# Designing a minibinder for a Streptomyces NUDIX protein

Our target is a NUDIX domain-containing protein from Streptomyces, and this sequence may be just one domain of it: MRAPGHPLTAALLLRDTAGRVLLLHPRDRTYWQLPGGLVEANESPRAAARREAREETGLDIEPGPLHVVEWVPARTAGRRGRLAFVFTAPTLTAGQIAGIRLQPEEIDAYQLVPPSRAHVLLHPRIAARLRRGPYYREAPFPERTHS

We start from a helical minibinder of 67 residues: NEIKKQFEEAVEKVKKLMKEGKTADEAFRALRPELEAFAPKFIPGGDEASQLTVATRIVVMVFEIYR

Here is the predicted structure of the unmutated complex.
């Protein structure tokens, strides 16, 4: 029997001096997202958050303390649950924001928005991660579609 | 009025794709040029990010309400 492997994702919670959150719009997706993505083989979640932010925005940000790690159960049969990491980061300077260079093949827009707007633009599960709370959390199981 | 009619037409196109089995992202990709052309009429004077938000939220709304 092999040990199960679970996917990991990692993201950065990047804010400006006004407390606005940096959101990215992945090309051809409906929801906005935090900078981030899948953790690669032999890569820590912290390293993945840094790498993804650099790839997506051109910013090389040393991640700060962990904000949350969330267990996300599988939504459908045959898929695996995952762990999602979100790290804090130092406040972005105006110079850093002015220097954002999107990866145009993958990210077609960005915006800095107040937290209340971030909660609307992000998928609700991702938005829930922005709230303060314990470091470890579990997303609820999806409701069954029949009884 | 004209904007309400155009909004309702956009909603119906998204609903059609949803009933055909497309995911929300697939529907957005298929209708993106139309939704982006419509979005400035819905929020005149809005910036590009706000207009993109309108376009994506039409799709999300349909998939959340009419699923």
């Amino acid at each position: 029997m092999r040990a199960p492997g679970h996917p990991l994702t990692a993201a950065l919670l990047l804010r400006d001096t006004a407390g606005r959150v940096l959101l990215l719009h992945p090309r051809d997706r409906t929801y906005w997202q935090l900078p981030g993505g899948l953790v690669e083989a032999n890569e820590s979640p912290r390293a993945a958050a840094r790498r993804e932010a650099r790839e997506e925005t051109g910013l090389d940000i040393e991640p700060g303390p962990l904000h949350v790690v969330e267990w996300v159960p599988a939504r459908t049969a045959g898929r695996r649950g995952r762990l999602a990491f979100v790290f804090t980061a130092p406040t972005l300077t105006a110079g850093q924001i002015a220097g954002i260079r999107l990866q145009p093949e993958e990210i077609d827009a960005y915006q800095l928005v107040p937290p209340s707007r971030a909660h609307v633009l992000l998928h609700p599960r991702i938005a829930a991660r922005l709230r303060r709370g314990p470091y470890y959390r579990e997303a609820p199981f999806p409701e069954r579609t029949h009884s | 009025n004209e904007i309400k009619k155009q909004f309702e037409e956009a909603v119906e196109k998204v609903k059609k794709l949803m009933k055909e089995g497309k995911t929300a992202d697939e529907a957005f990709r298929a209708l993106r040029p139309e939704l982006e052309a419509f979005a400035p009429k819905f929020i005149p004077g809005g910036d590009e990010a706000s207009q993109l938000t309108v376009a994506t939220r039409i799709v999300v709304m349909v998939f959340e309400i009419y699923r």

The site on the target includes a loop running from D28 to W32, strand residues H25 and D108 to Q111, and helical residues V120, L121 and P124. The binder meets it with its second and third helices.

Every structure and outcome you meet here is a computed prediction, not a laboratory measurement. We compare each variant with the parent sequence, meaning the best design so far. Substitutions always refer to the binder.

## 1. R32V and E64L

R32V with E64L is predicted to weaken binding greatly. Binder R32 forms salt bridges with target D28 and D108, which valine cannot do, while binder E64 only grazes target Y31. The variant has no reliable placement. We suspect the lost positive charge, but cannot separate the substitutions.

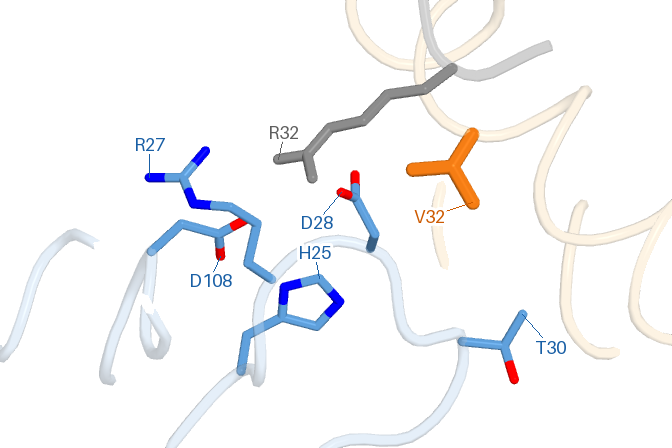
R32V is overlaid on the parent's pose near target D28 and D108, with the old side chain gray, the new one orange and target residues blue. Throughout, dashed lines are the polar contacts of just the one model drawn; the discussion ignores those that don't recur across predictions.

## 2. D25Y and F28Y

Here the change is D25Y plus F28Y, and the predicted verdict is strongly destabilizing for binding. Binder D25 pairs with target R29 and hydrogen-bonds to target T30, while binder F28 lies against target H25 and that same loop. Tyrosines remove a charge at one position and add a hydroxyl at the other, and either could explain why the docking becomes uncertain.

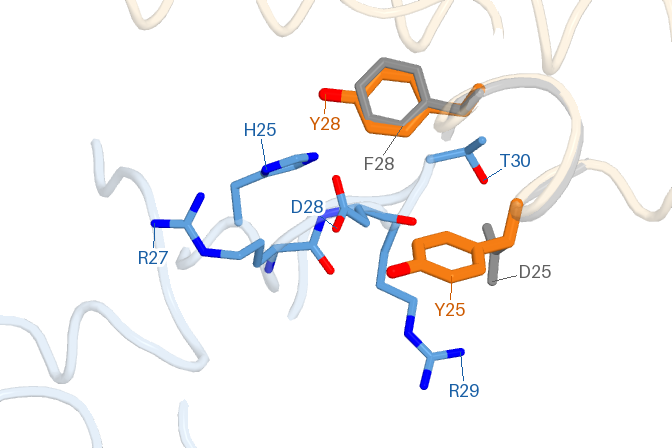
D25Y and F28Y are overlaid on the parent's pose near target H25, D28, R29 and T30.

## 3. R29N and T56L

R29N and T56L, both in the binding region, strongly disfavor predicted binding. In the parent, binder R29 rests on target D28, and binder T56 on target H25 and T30. No convincing complex emerges, perhaps because asparagine lacks the charge, or because leucine is bulkier and has no hydroxyl.

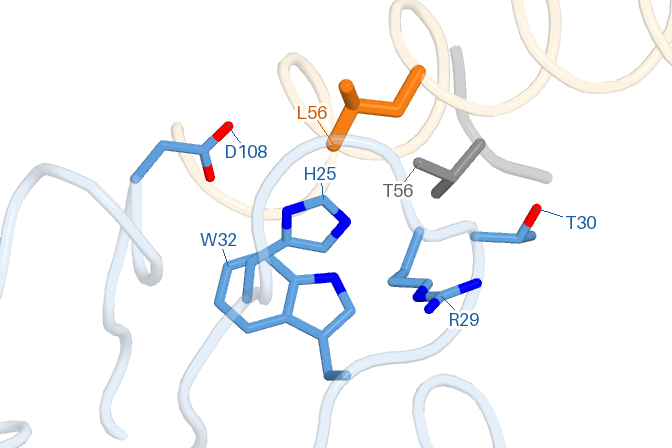
T56L is shown with target H25, T30 and W32.

## 4. L52F

Against the parent sequence, L52F loses heavily on predicted affinity. Binder L52, on helix 3, sits against target H25 and W32. You might expect another ring to suit those aromatic neighbors, yet the binder no longer docks convincingly. Phenylalanine is probably too large for the space.

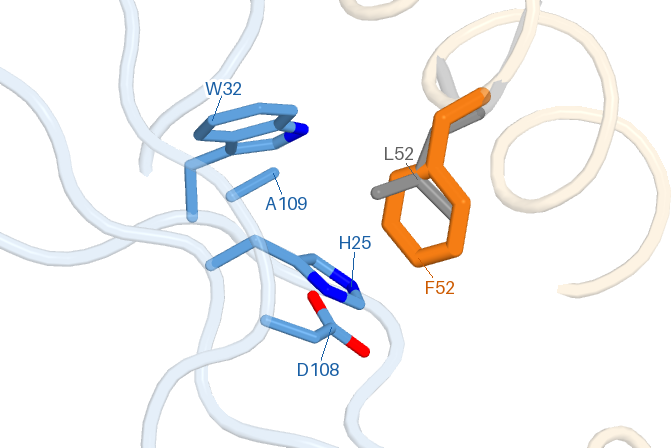
L52F is overlaid on the parent's pose beside target H25 and W32.

## 5. R32D and A49S

R32D with A49S is expected to weaken binding sharply, and its placement is unresolved. Aspartate puts a negative charge where arginine paired with target D28 and D108, so repulsion is plausible. Serine adds a hydroxyl where binder A49 touches target Q111, but we cannot read its effect separately.

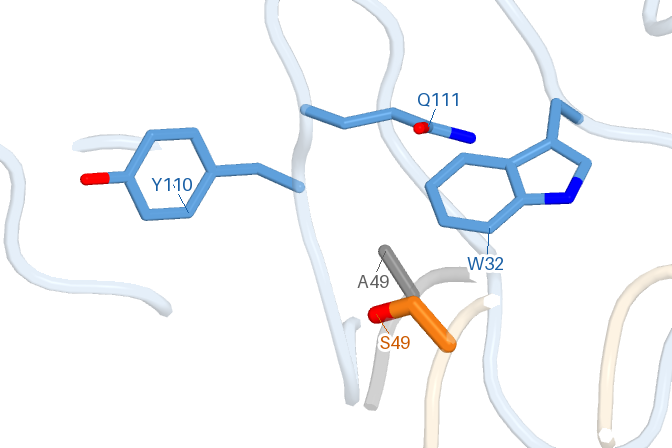
A49S is overlaid on the parent's pose near target Q111.

## 6. T56R and E64I

This variant carries T56R and E64I, and is predicted to be strongly destabilizing for binding. A long, charged arginine replaces the compact threonine beside target H25 and T30, and isoleucine replaces the glutamate near target Y31. Crowding at binder position 56 could explain the lack of a dependable pose, though either substitution may contribute.

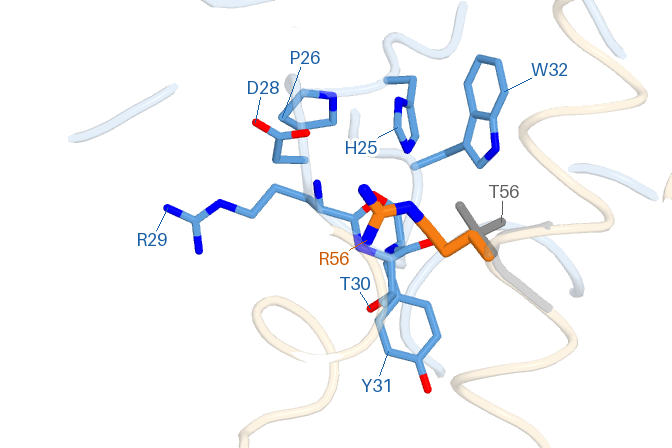
T56R is overlaid on the parent's pose near target H25 and T30.

## 7. E64D

E64D, at the edge of the binding region, has a roughly neutral influence on predicted binding. The shorter aspartate keeps the charge and brushes target Y31, just as glutamate does. So light a contact apparently tolerates the change, and we keep the parent.

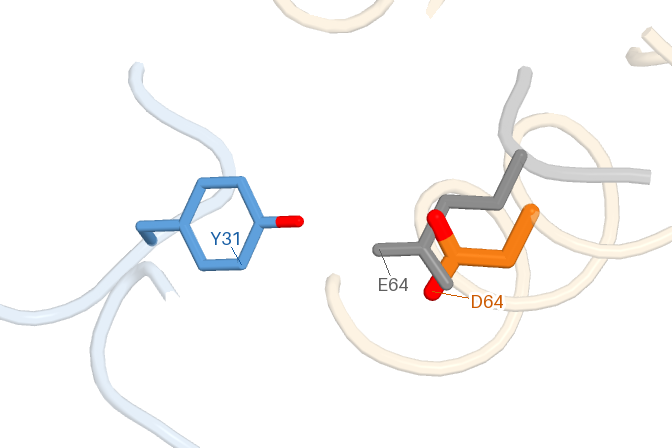
E64D is shown beside target Y31.

## 8. L52F and T56K

Compared with the parent, L52F plus T56K loses by a wide margin on predicted affinity. Both enlarge side chains that face target H25, and no trustworthy arrangement results. Since L52F does this alone, we learn little about the lysine.

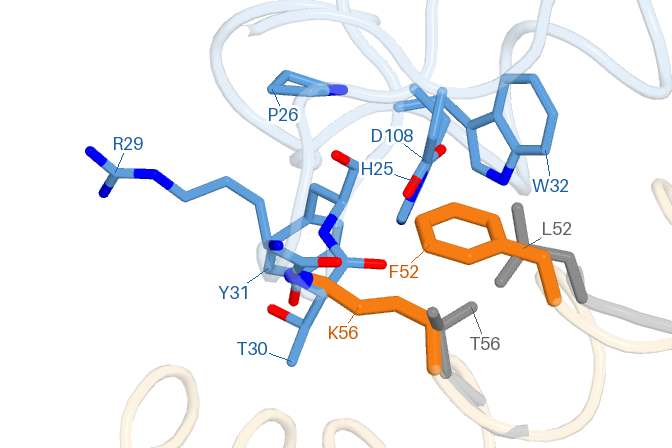
L52F and T56K are overlaid on the parent's pose near target H25, T30 and W32.

## 9. R32G

R32G greatly weakens modelled binding. Glycine has no side chain to reach target D28 and D108, and the binder finds no clear position. This single substitution shows that the arginine matters, probably through its salt bridges, although glycine may also loosen helix 2.

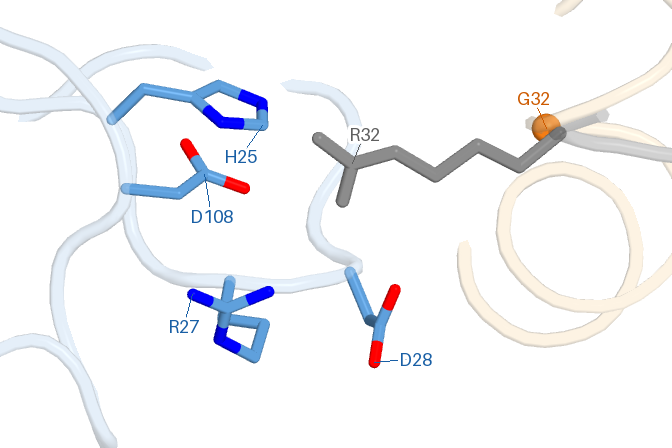
R32G is overlaid on the parent's pose near target D28 and D108.

## 10. R32K and L52F

With R32K and L52F, the computed verdict is strongly destabilizing for binding. Lysine keeps a positive charge for the target's two aspartates, but it comes with the phenylalanine already seen beside target H25 and W32. That alone could account for the uncertain docking, so lysine remains an open question.

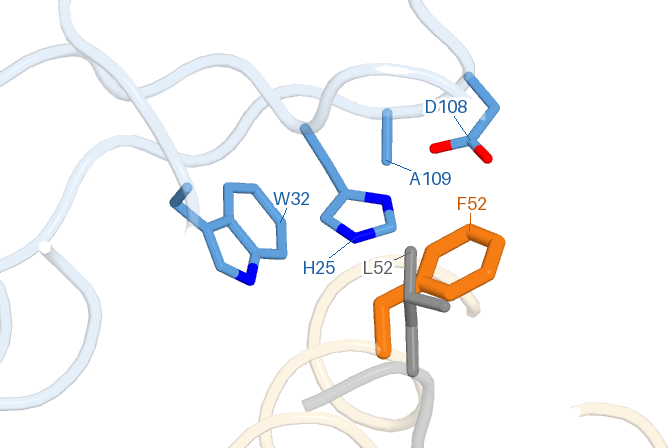
L52F is shown with target H25, W32, D108 and A109.

## 11. R32F

R32F, within the binding region, strongly disfavors binding in the prediction. Phenylalanine restores bulk and suits a helix better than glycine, yet again no credible complex forms. We infer that target D28 and D108 need a charged partner here.

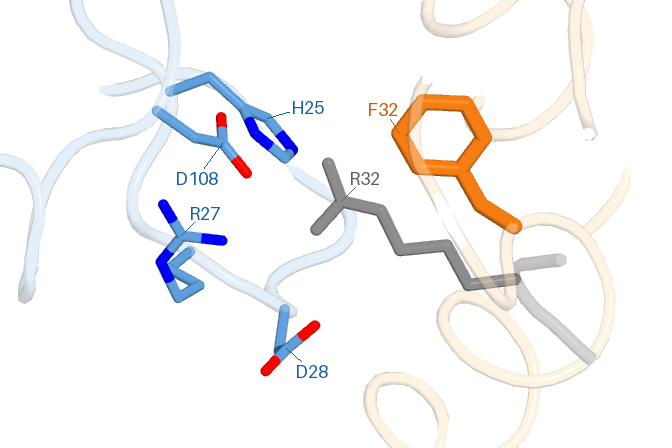
R32F is overlaid on the parent's pose near target D28 and D108.

## 12. F28M and R29M

Against the parent, F28M with R29M loses on predicted affinity. Flexible methionines replace both the ring lying across the target loop and the arginine beside target D28, and the placement becomes doubtful. Either the flat packing surface or the charge may be missed.

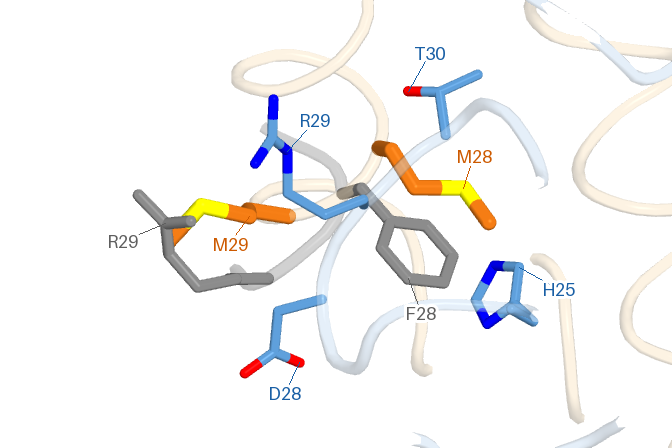
F28M and R29M are shown with target H25, D28, R29 and T30.

## 13. F28L and R29D

F28L with R29D is predicted to weaken binding severely, leaving no settled pose. Leucine offers the target loop less surface than phenylalanine, and aspartate brings like charge toward target D28. Repulsion might explain the larger loss than with the methionines, but both positions differ.

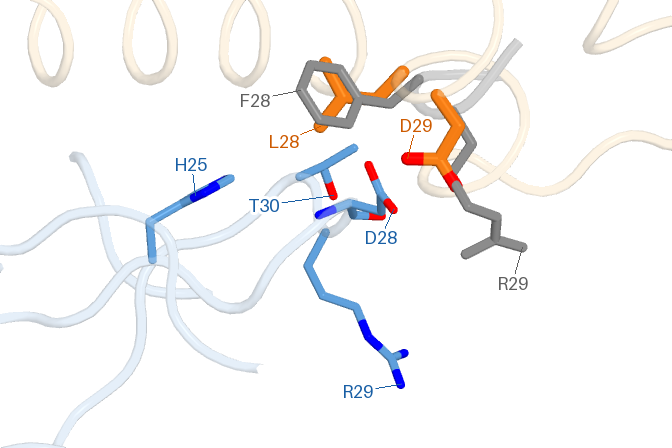
F28L and R29D are overlaid on the parent's pose near target H25, D28, R29 and T30.

## 14. A49W

Now the change is A49W, and the predicted verdict is destabilizing for binding. Binder A49 fits against target Q111 with only a methyl group. With tryptophan the docking is uncertain, which suggests too little room for a large ring.

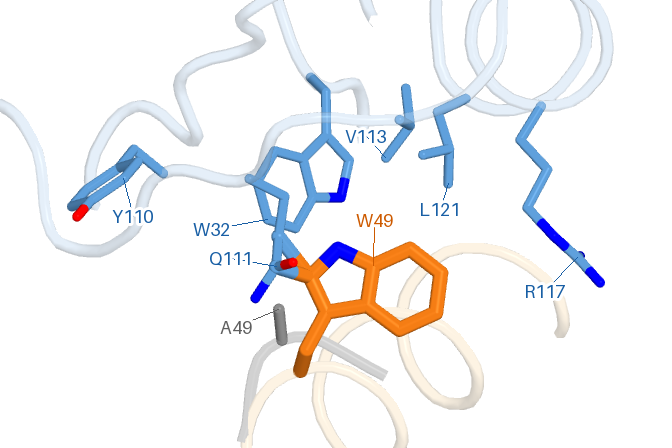
A49W is shown with target W32, Q111, R117 and L121.

## 15. F28I and R32K

F28I and R32K, both in the binding region, strongly disfavor modelled binding. Branched isoleucine replaces the ring on the target loop, and lysine offers target D28 and D108 fewer hydrogen-bond donors than arginine. We get no dependable complex and cannot assign the blame.

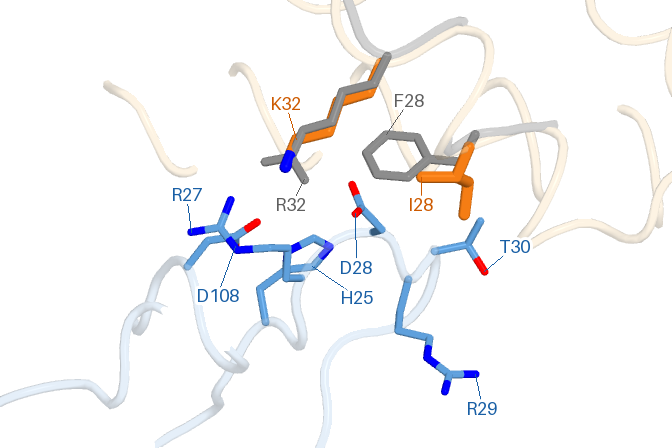
F28I and R32K are overlaid on the parent's pose near target H25, D28, T30 and D108.

## 16. E48R

Against the parent, E48R wins by a wide margin on predicted affinity. The glutamate, on helix 3, has no stable contact, whereas arginine lightly touches target D108 and A109. Binder T56 also gains a hydrogen bond to target W32 and packing against target W32 and L121.

Arginine's own contact is too slight to explain so much. Perhaps removing a negative charge near target D108 lets the helix settle closer. This variant becomes the parent sequence.

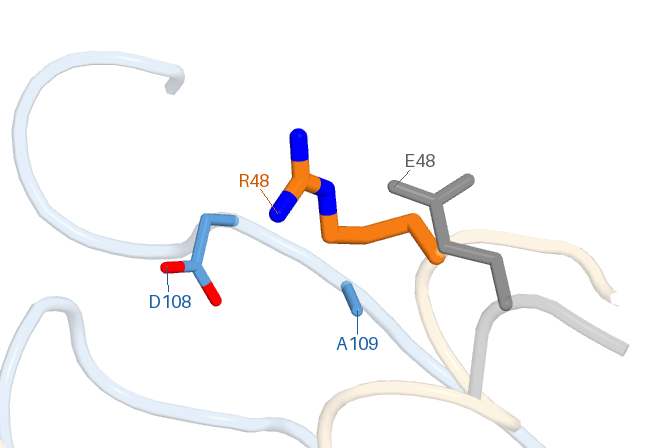
E48R is shown beside target D108 and A109.

## 17. R48K and L52A

R48K with L52A leaves predicted binding about unchanged. Lysine skims target D108 and A109 as arginine does, and alanine still meets target H25 and W32. Binder position 52 seems to tolerate shrinking better than growing, at least in this pairing. We keep R48 and L52.

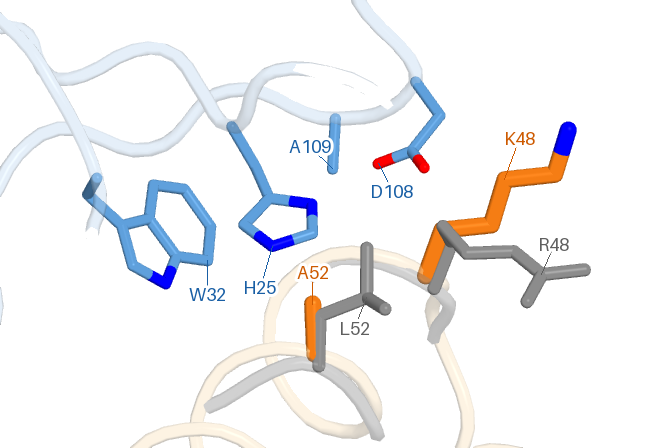
R48K and L52A are shown with target H25, W32, D108 and A109.

## 18. A24V and V60A

This variant combines A24V and V60A, and the computed verdict is stabilizing for binding. Valine keeps binder position 24's backbone hydrogen bond to target T30 and adds packing against it. The smaller A60 still touches target Y31.

Elsewhere, binder R57 gains a hydrogen bond to the target V120 backbone and binder E64 gains one to target Y31, while the binder D25 backbone loses one to target T30. Less bulk may let helix 3 approach more closely, but neither substitution is isolated. Both go forward.

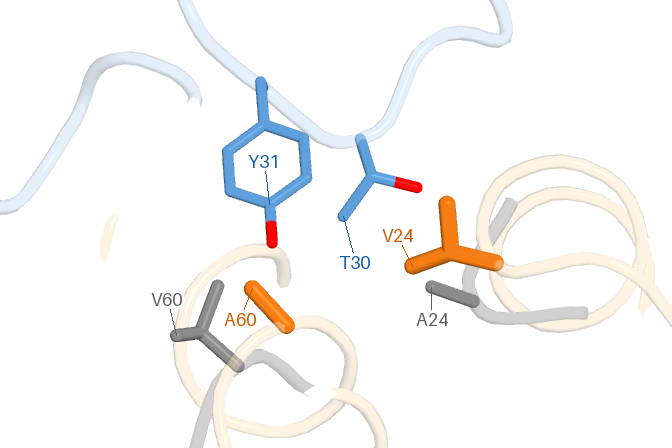
A24V and V60A are shown with target T30 and Y31.

## 19. Q6M and T53S

Q6M, on helix 1, and T53S, in the binding region, together favor predicted binding. Binder position 6 has no lasting target contact before or after. Serine keeps threonine's hydrogen bond to target Q111 but gives up packing on target L121, and binder E64 now rests against target P124. These contacts do not clearly explain the gain or divide the credit. We keep both substitutions.

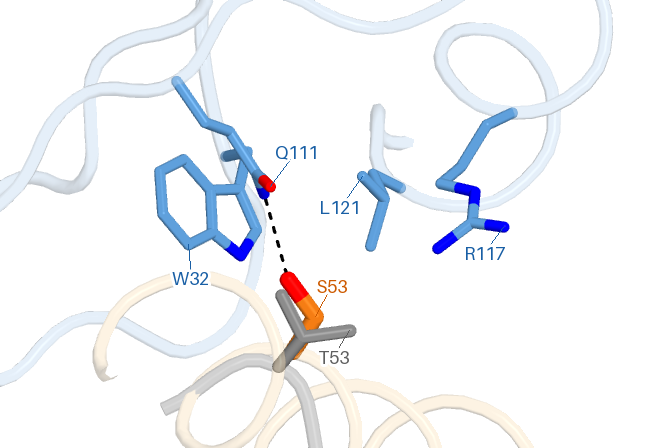
T53S is shown with target Q111 and L121.

## What this target wants

The best design carries Q6M, A24V, E48R, T53S and V60A. Its interface is confidently modelled, and it is predicted to bind far better than the starting design.

Its sequence is: NEIKKMFEEAVEKVKKLMKEGKTVDEAFRALRPELEAFAPKFIPGGDRASQLSVATRIVAMVFEIYR

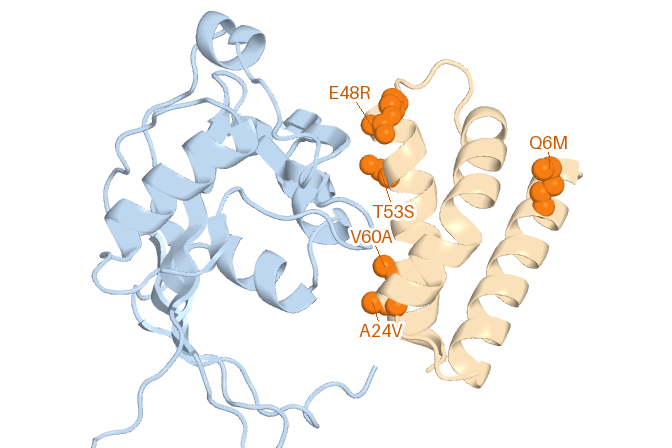
The final complex shows the target in pale blue, the binder in pale orange and the changed side chains as orange spheres.

On binder helix 2, the predictions favor R32, which ends up salt-bridged to target D108. They also favor keeping acidic D25 for target R29 and T30, aromatic F28 across the loop, and R29 beside target D28, although these three are only ever changed in pairs. Binder V24 adds nonpolar packing on target T30.

On helix 3, they favor a positive residue at 48, where arginine finally hydrogen-bonds to the target D108 backbone. The close-packed face suits modest side chains: alanine at 49, leucine or perhaps alanine at 52, small hydroxyl-bearing residues at 53 and 56 for target Q111 and W32, and V59 and A60 for target T30 and Y31. Binder R57 and E64 add hydrogen bonds to the target V120 backbone and Y31.

The predictions argue against losing the positive charge at binder position 32, placing an acid at 48, or putting large rings at 49 or 52. Long side chains at 56 also look risky, though that evidence comes only from paired substitutions.